Target, an AbrB-family looped-hinge helix DNA-binding domain protein from Granulicella: METIKMGKRGTIVLPAKLRKQFGLEDGSLLNVDVVDGKISIRPAYAYEPEVWSDEERSYFILINSMTKEEWDRNLPDVLEMGIDPANIRGLSPSHRDTLPTEAEWDAHFRTAREKRSA

Starting binder, a 65-residue minibinder with three helices: LSLPGVKNFLVKAAEEIDDPDEFEKIIDEAKKFKEKVKKKDKLLGKIVQQNIDKAQRGHKLFMGL

Predicted complex (target, then binder):
Amino acid sequence: METIKMGKRGTIVLPAKLRKQFGLEDGSLLNVDVVDGKISIRPAYAYEPEVWSDEERSYFILINSMTKEEWDRNLPDVLEMGIDPANIRGLSPSHRDTLPTEAEWDAHFRTAREKRSA
Amino acid sequence: LSLPGVKNFLVKAAEEIDDPDEFEKIIDEAKKFKEKVKKKDKLLGKIVQQNIDKAQRGHKLFMGL
């Protein structure tokens, strides 16, 4: 049980323990209503969607491709969703060009191991 | 959902990490993240698994295995 004091203009401060428990931060929105004769306070922000949008999913798929080969393997899933990668906000049209090949990716770790052993 | 966090660790591991324990930590964190994502979206869980596999391969190559 937490006791809080009402301040000027009906202000209240939610205890830090409750804020942490419910993931509330500065700027979080709360709904306040009366339920069964009690004041009910609950988060009002839209929950993270249970299912991401196809654009969000496509961004995740492509940005998490780590090599040119993975990009090419993953791209059909994006195209099947009807998403043109050129239209994904936050993803450069030339992003694939910045990715290493699988061989280059592997060579990086072999070089790092040799450097550490030296 | 902020989704690039797992990749950022794996890219850092590929470029900057020279400590085997950091690979193991990154892989463990990615596995926890995979379970969260998989509950909501099976396809995205597959992508996180691809990241885990890439990290494990990087780990093996770094260790000379």
């Amino acid at each position: 049980m937490e006791t809080i004091k009402m301040g000027k203009r009906g202000t209240i401060v939610l205890p830090a323990k409750l804020r942490k428990q419910f993931g509330l931060e500065d700027g979080s929105l709360l709904n306040v209503d009366v339920v069964d004769g009690k004041i009910s306070i609950r988060p009002a922000y839209a929950y993270e969607p249970e299912v991401w949008s196809d654009e969000e999913r496509s961004y995740f798929i492509l940005i998490n491709s780590m090599t040119k080969e993975e990009w090419d393997r993953n791209l059909p899933d994006v195209l099947e969703m009807g998403i043109d990668p050129a239209n994904i906000r936050g993803l450069s049209p030339s992003h694939r060009d910045t990715l290493p090949t699988e061989a280059e990716w592997d060579a990086h770790f072999r070089t790092a191991r040799e450097k550490r052993s030296a | 959902l902020s989704l690039p966090g797992v990749k950022n660790f794996l890219v850092k591991a590929a470029e900057e990490i020279d400590d085997p324990d950091e690979f193991e930590k990154i892989i463990d964190e990615a596995k926890k993240f995979k379970e969260k994502v998989k509950k909501k979206d099976k396809l995205l869980g597959k992508i996180v698994q691809q990241n885990i596999d890439k990290a494990q391969r990087g780990h093996k190559l770094f260790m000379g295995l």

The site runs from the target's loop residue W52, along a helix bearing R57, F60, I61 and N64, past M66, E70, N74 and D77, to a stretch from W105 to R116. The binder lies across it mainly with its first and third helices. All structures and binding outcomes here are computed, and none is measured. Mutations always refer to the binder, and each variant is built on and compared with the current lead, initially the starting sequence.

Problem: Is F23A+L43I+L44K harmful or helpful?

Solution: Harmful, the prediction says. The binder's L44 lies against the target's W52, R57, F60 and I61. Lysine keeps only W52, hydrogen-bonding instead to the backbone of target P49 and E50. Binder A23 loses target F109, I43 trades target D77 for R57, and the pose shifts. Charging a largely hydrophobic contact may be costly, though the three mutations cannot be separated.

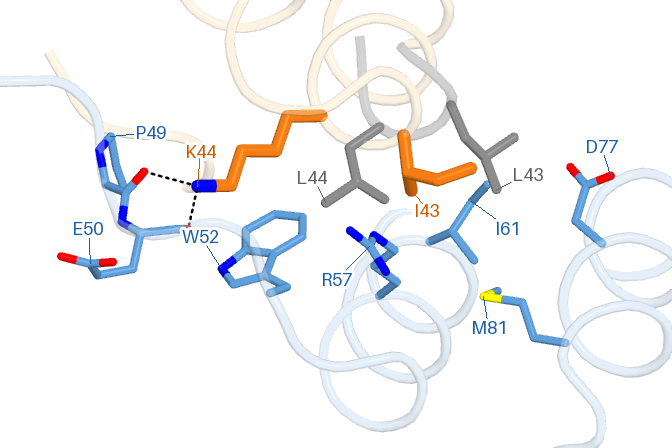
L44K and L43I near target W52, R57 and I61, with old side chains gray, new ones orange and target residues blue. Throughout, dashed lines are the polar contacts of just the one model drawn; the description keeps to bonds found in a majority of the models.

Problem: Is this binder improved by F62V?

Solution: It appears not; predicted binding hardly changes. At the end of the binder's third helix, phenylalanine reaches the target's A112, R113 and R116, whereas valine touches F109. One nonpolar contact seems to substitute for the others.

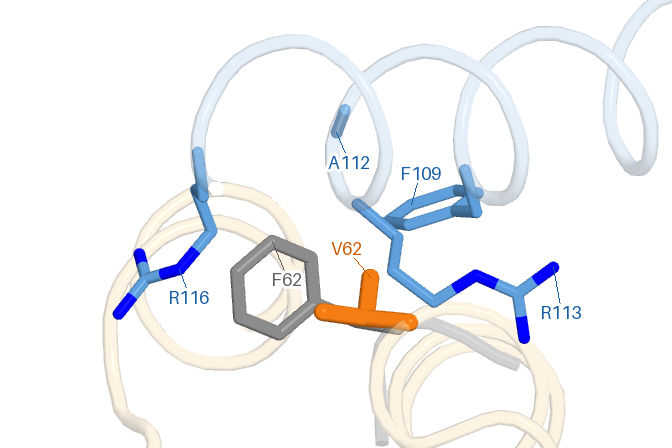
F62V with target F109, A112, R113 and R116.

Problem: How does L1E+V48E+K54R look for binding?

Solution: Poor; modelled binding deteriorates. Binder E1 lets go of the target's W52, and E48 sets a charge against the target's F60, a ring better suited to nonpolar neighbours. Binder R54 preserves the salt bridges to target E70 and E102 but nears the like-charged R73. The pose shifts, and any of these changes could contribute.

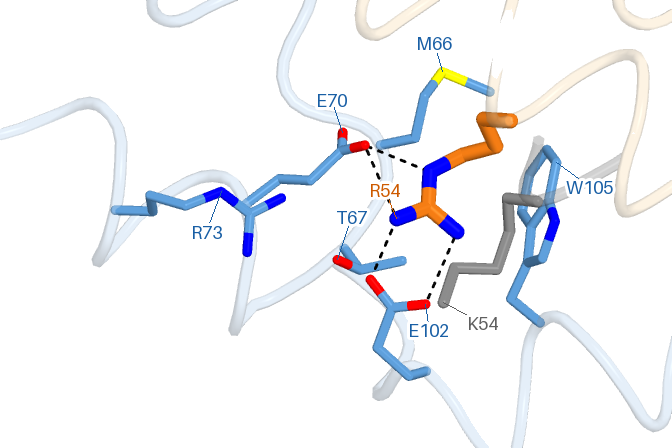
K54R with target E70, R73, E102 and W105.

Problem: Is the F23L variant worth synthesizing if my goal is tighter binding?

Solution: Probably not; predicted binding looks unchanged. Phenylalanine in the binder's second helix rests against the target's F109, which leucine only grazes. That ring contact seems dispensable.

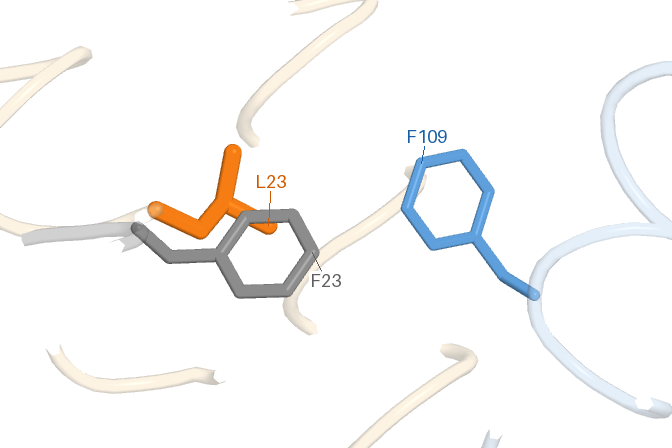
F23L beside target F109.

Problem: Is L43V harmful or helpful?

Solution: Neither, apparently, in the model. Early in the binder's third helix, valine keeps leucine's contact with the target's I61 and exchanges D77 for R57. A smaller hydrophobic side chain seems sufficient.

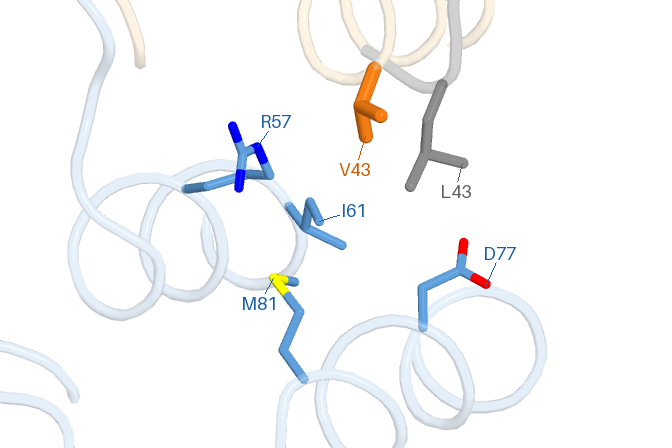
L43V with target R57, I61 and D77.

Problem: Is this binder improved by K36E?

Solution: It appears so: predicted binding improves, and this variant becomes the current lead. Neither side chain at this second-helix position steadily touches the target, so direct contacts do not explain the gain. Elsewhere, binder V6, V11 and E15 pick up target F60, M66 and H108, respectively, but the same contacts also turn up in variants that bring no benefit.

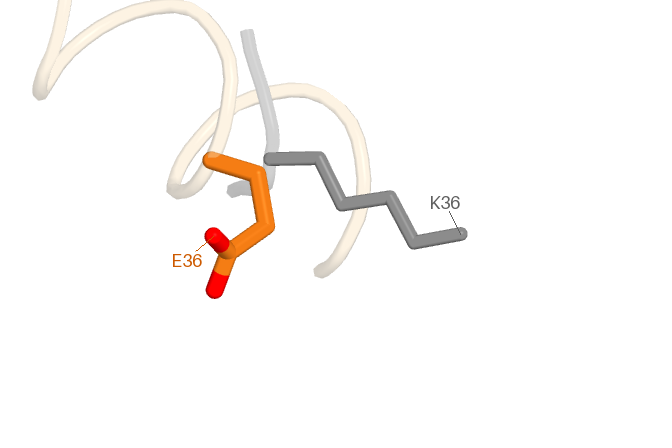
K36E, with no target residue close enough to draw.

Problem: How does V6A+I47V+L61F look for binding?

Solution: Very poor; computed binding deteriorates sharply. Binder A6 and V47 both lose the target's F60, as does the unmutated V48, although P4 gains it. Binder F61 keeps target D106 and adds R110. Thinner hydrophobic cover around F60 is a plausible cause, but the bulkier residue at 61 may share the blame.

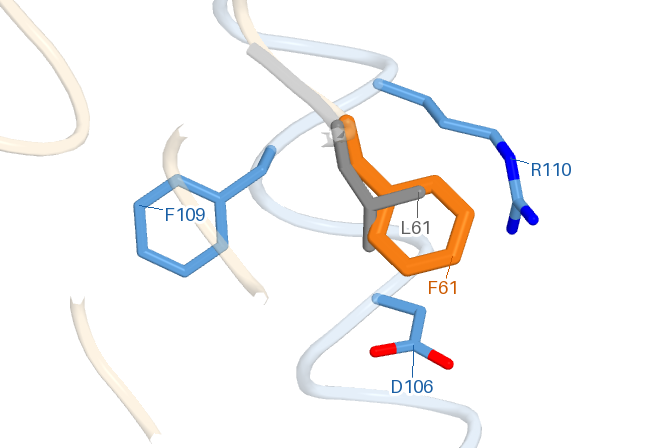
L61F with target D106, F109 and R110.

Problem: Is the K7M variant worth synthesizing if my goal is tighter binding?

Solution: No, it is predicted to bind worse. In the current lead, first-helix K7 lies along the target's N64 and M66 and hydrogen-bonds to N64 and the backbone of S65. Methionine retains the packing but neither bond, suggesting that lysine offers useful polarity as well as length.

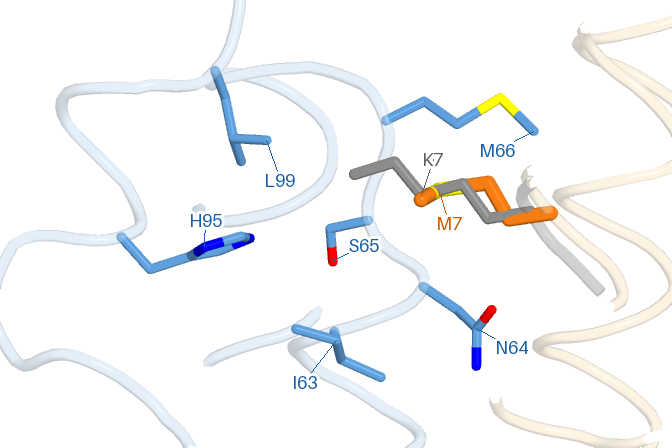
K7M with target N64, S65 and M66.

Problem: Is I47M harmful or helpful?

Solution: Harmful, according to the model. Isoleucine in the binder's third helix sits against the target's F60 and I61. Methionine keeps both and adds N64, while binder V6 and V48 lose F60. A compact, branched side chain may fit here better than a long, flexible one.

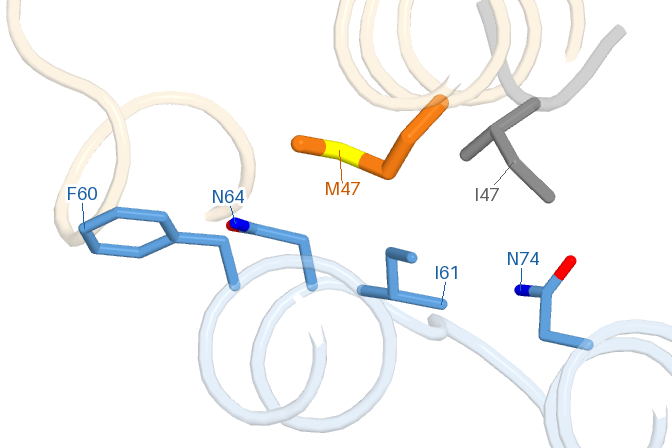
I47M with target F60, I61 and N64.

Problem: Is this binder improved by K40E+D41N+L43Q?

Solution: It appears not; predicted binding worsens. Binder E40 and N41 still touch the target's W52, but neutral N41 forfeits the salt bridge to target R57. Binder Q43 keeps target I61 and loses D77, and the bridge from binder K46 to D77 also disappears. Losing two charge pairs could explain the decline, though no mutation is isolated.

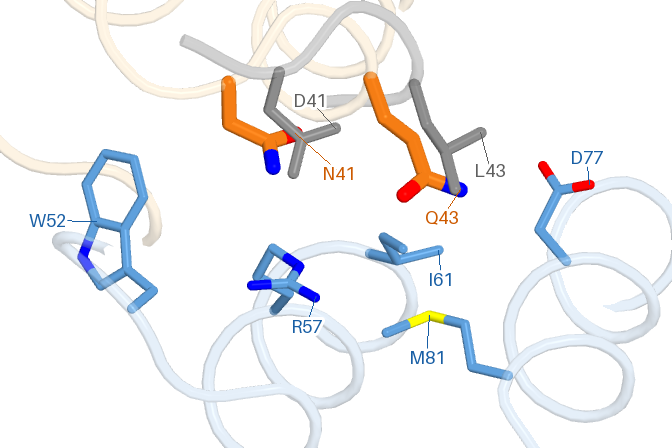
L43Q and D41N with target W52, R57, I61 and D77.

Problem: How does F62H look for binding?

Solution: Poor; the model expects weaker binding. Of phenylalanine's target partners, A112, R113 and R116, histidine retains only R113. Since valine is tolerated here, the likelier problem is polarity rather than size: histidine gives up contacts without gaining valine's hold on the target's F109.

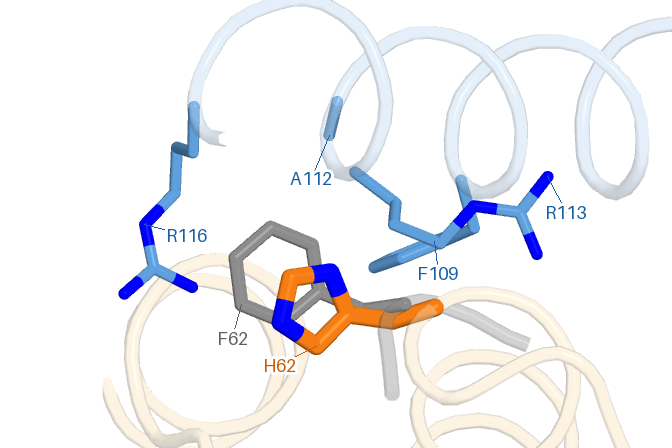
F62H with target F109, A112, R113 and R116.

Problem: Is the K32E+K54F+F62V variant worth synthesizing if my goal is tighter binding?

Solution: Yes, likely worth it; predicted binding improves, and all three mutations join K36E in the current lead. Binder F54 surrenders lysine's salt bridges to target E70 and E102 and nestles among M66, W105 and F109, a patch well suited to an aromatic ring. Binder V62 and V11 also meet target F109, while position 32 makes no steady contact before or after. The hydrophobic cluster is an attractive explanation, but K54F is never tested alone, and F62V alone is neutral in the starting binder.

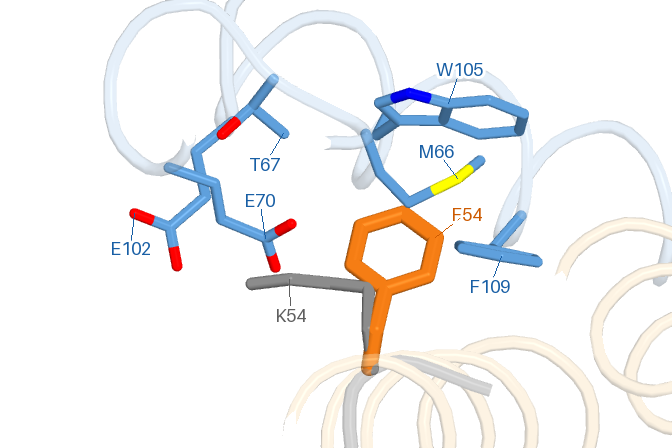
K54F with target M66, E70, E102, W105 and F109.

Problem: Is E16D+I47Y+V62I harmful or helpful?

Solution: Very harmful, by prediction. Binder position 16 only brushes the target's R116 either way, and I62 adds target A112 and R113 to F109. Binder Y47 keeps target I61 but leaves N64, reaching N74 and hydrogen-bonding to D77. Its bulk may disturb the fit despite the new bond, although the other mutations cannot be excused.

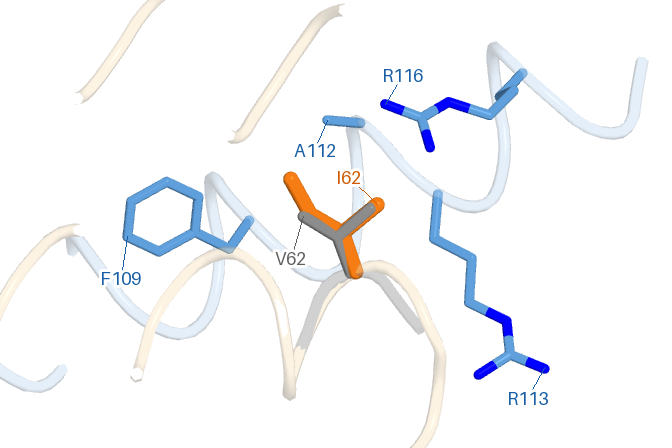
V62I with target F109, A112, R113 and R116.

Problem: Is this binder improved by F54W?

Solution: It appears not; modelled binding worsens greatly. Tryptophan keeps the target's M66 and W105, adds T67, E70 and E102, and hydrogen-bonds to E70. However, both it and binder V11 lose target F109. The larger ring seems to disrupt the hydrophobic cluster, and extra polar contacts do not compensate.

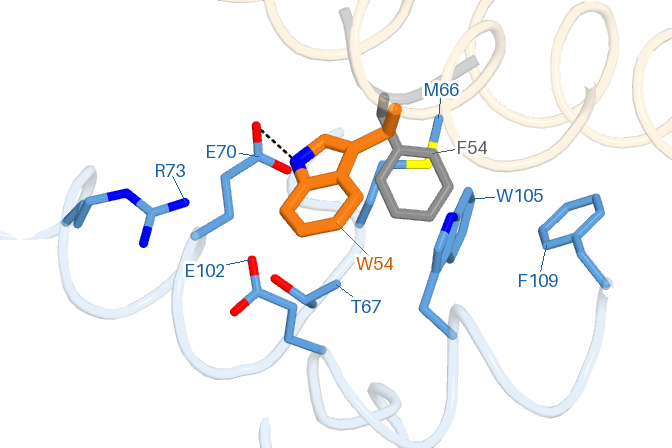
F54W with target M66, E70, W105 and F109.

Problem: How does L3A+I17R+I47V look for binding?

Solution: Very poor; predicted binding falls steeply. Binder L3 touches the target's W52 and F60 and makes a backbone hydrogen bond to N64, all of which alanine loses. Binder K40 and D41 also release W52. Position 17 still only skims target R116, and V47 retains target I61 and N64. The visible damage points toward L3A, without isolating it.

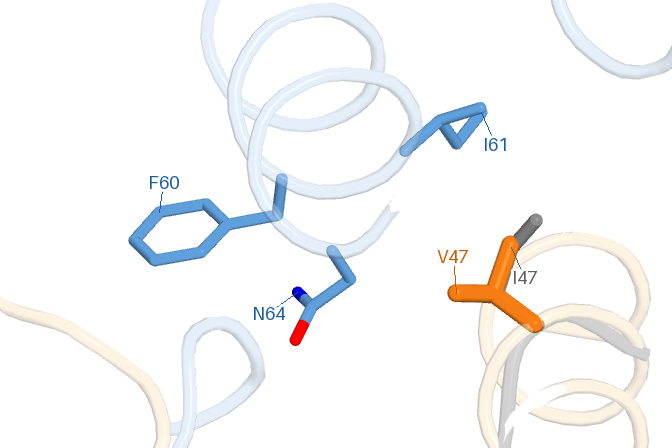
I47V with target F60, I61 and N64, the old binder overlaid on the new pose.

Problem: Is the N51V variant worth synthesizing if my goal is tighter binding?

Solution: No, it is expected to bind far worse. Midway along the binder's third helix, N51 hydrogen-bonds to both the backbone and the side chain of the target's N64. Valine's side chain can form neither bond and scarcely reaches N64. Little else changes, so these bonds probably matter a great deal.

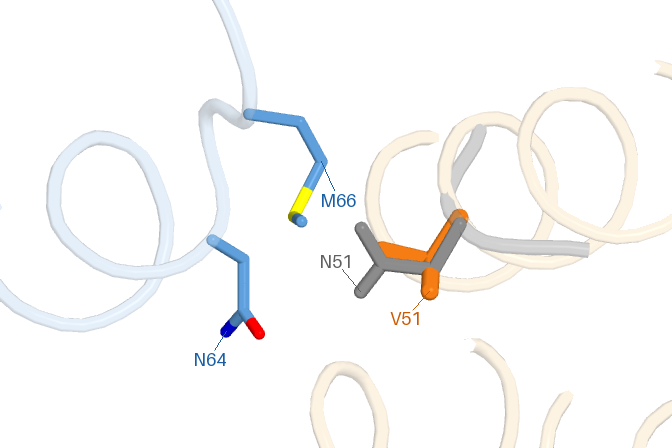
N51V with target N64 and M66.

Problem: Is N51Y harmful or helpful?

Solution: Harmful, and severely so in the model. Tyrosine leans against the target's F60 and N64 but reproduces neither of asparagine's hydrogen bonds, and binder L3 loses its own bond to N64. With both a small and a large replacement faring badly, the position seems to need a precisely placed amide.

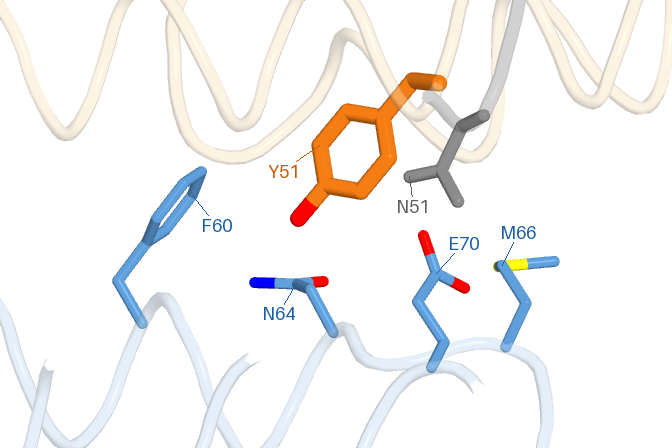
N51Y with target F60, N64 and M66.

Problem: Is this binder improved by L3K+D18R+I47L?

Solution: It appears not; predicted binding is much weaker. Binder K3 loses all of leucine's steady contacts. In the binder's first loop, R18 replaces a salt bridge to the target's R116 with a like-charge encounter, despite a new hydrogen bond to the backbone of target A112. Binder L47 adds target F60, and the pose shifts. Lost packing and charge repulsion are both plausible causes.

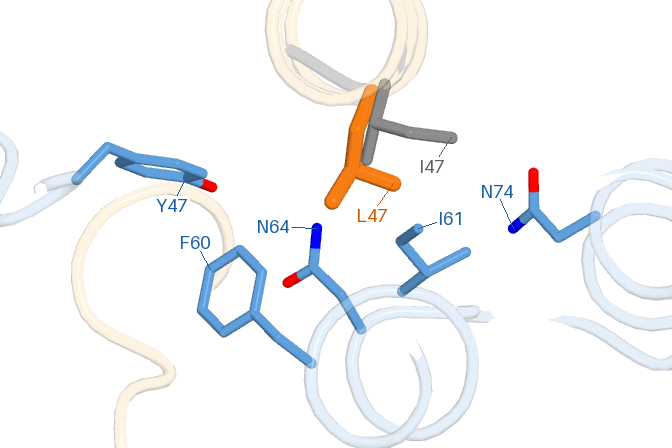
I47L with target F60, I61 and N64, the old binder overlaid on the new pose.

The best design overall carries K32E+K36E+K54F+F62V and is predicted to bind far better than the starting binder, with a confidently modelled interface: LSLPGVKNFLVKAAEEIDDPDEFEKIIDEAKEFKEEVKKKDKLLGKIVQQNIDFAQRGHKLVMGL

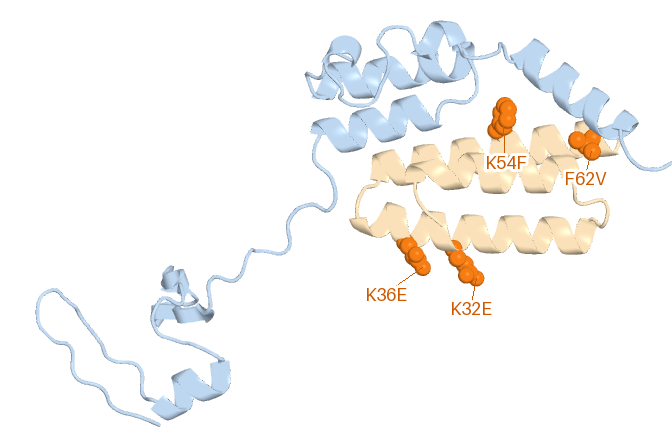
The final complex, with the target pale blue, the binder pale orange and side chains that differ from the start as orange spheres.

The predictions favor a binder that covers two hydrophobic patches and hydrogen-bonds to the target's N64 between them. The clearest requirement is asparagine at binder position 51, with lysine preferred over methionine at nearby position 7. Around the target's W52, F60 and I61, they favor binder L3, L44 and I47, although only position 47 is tested alone; position 43 accepts leucine or valine. Around the target's M66, W105 and F109, they favor phenylalanine at binder position 54, supported by V11, L61 and a nonpolar residue at 62.

At the edges, the favored design pairs binder D18, D41, K46 and R57 with target R116, R57, D77 and D106, respectively. It also carries glutamates at 32 and 36, whose role the contacts leave unexplained. The predictions discourage valine or tyrosine at 51, tryptophan at 54, methionine at 47 and histidine at 62. Less directly, they argue against shrinking or charging the hydrophobic contacts and against breaking the outer salt bridges.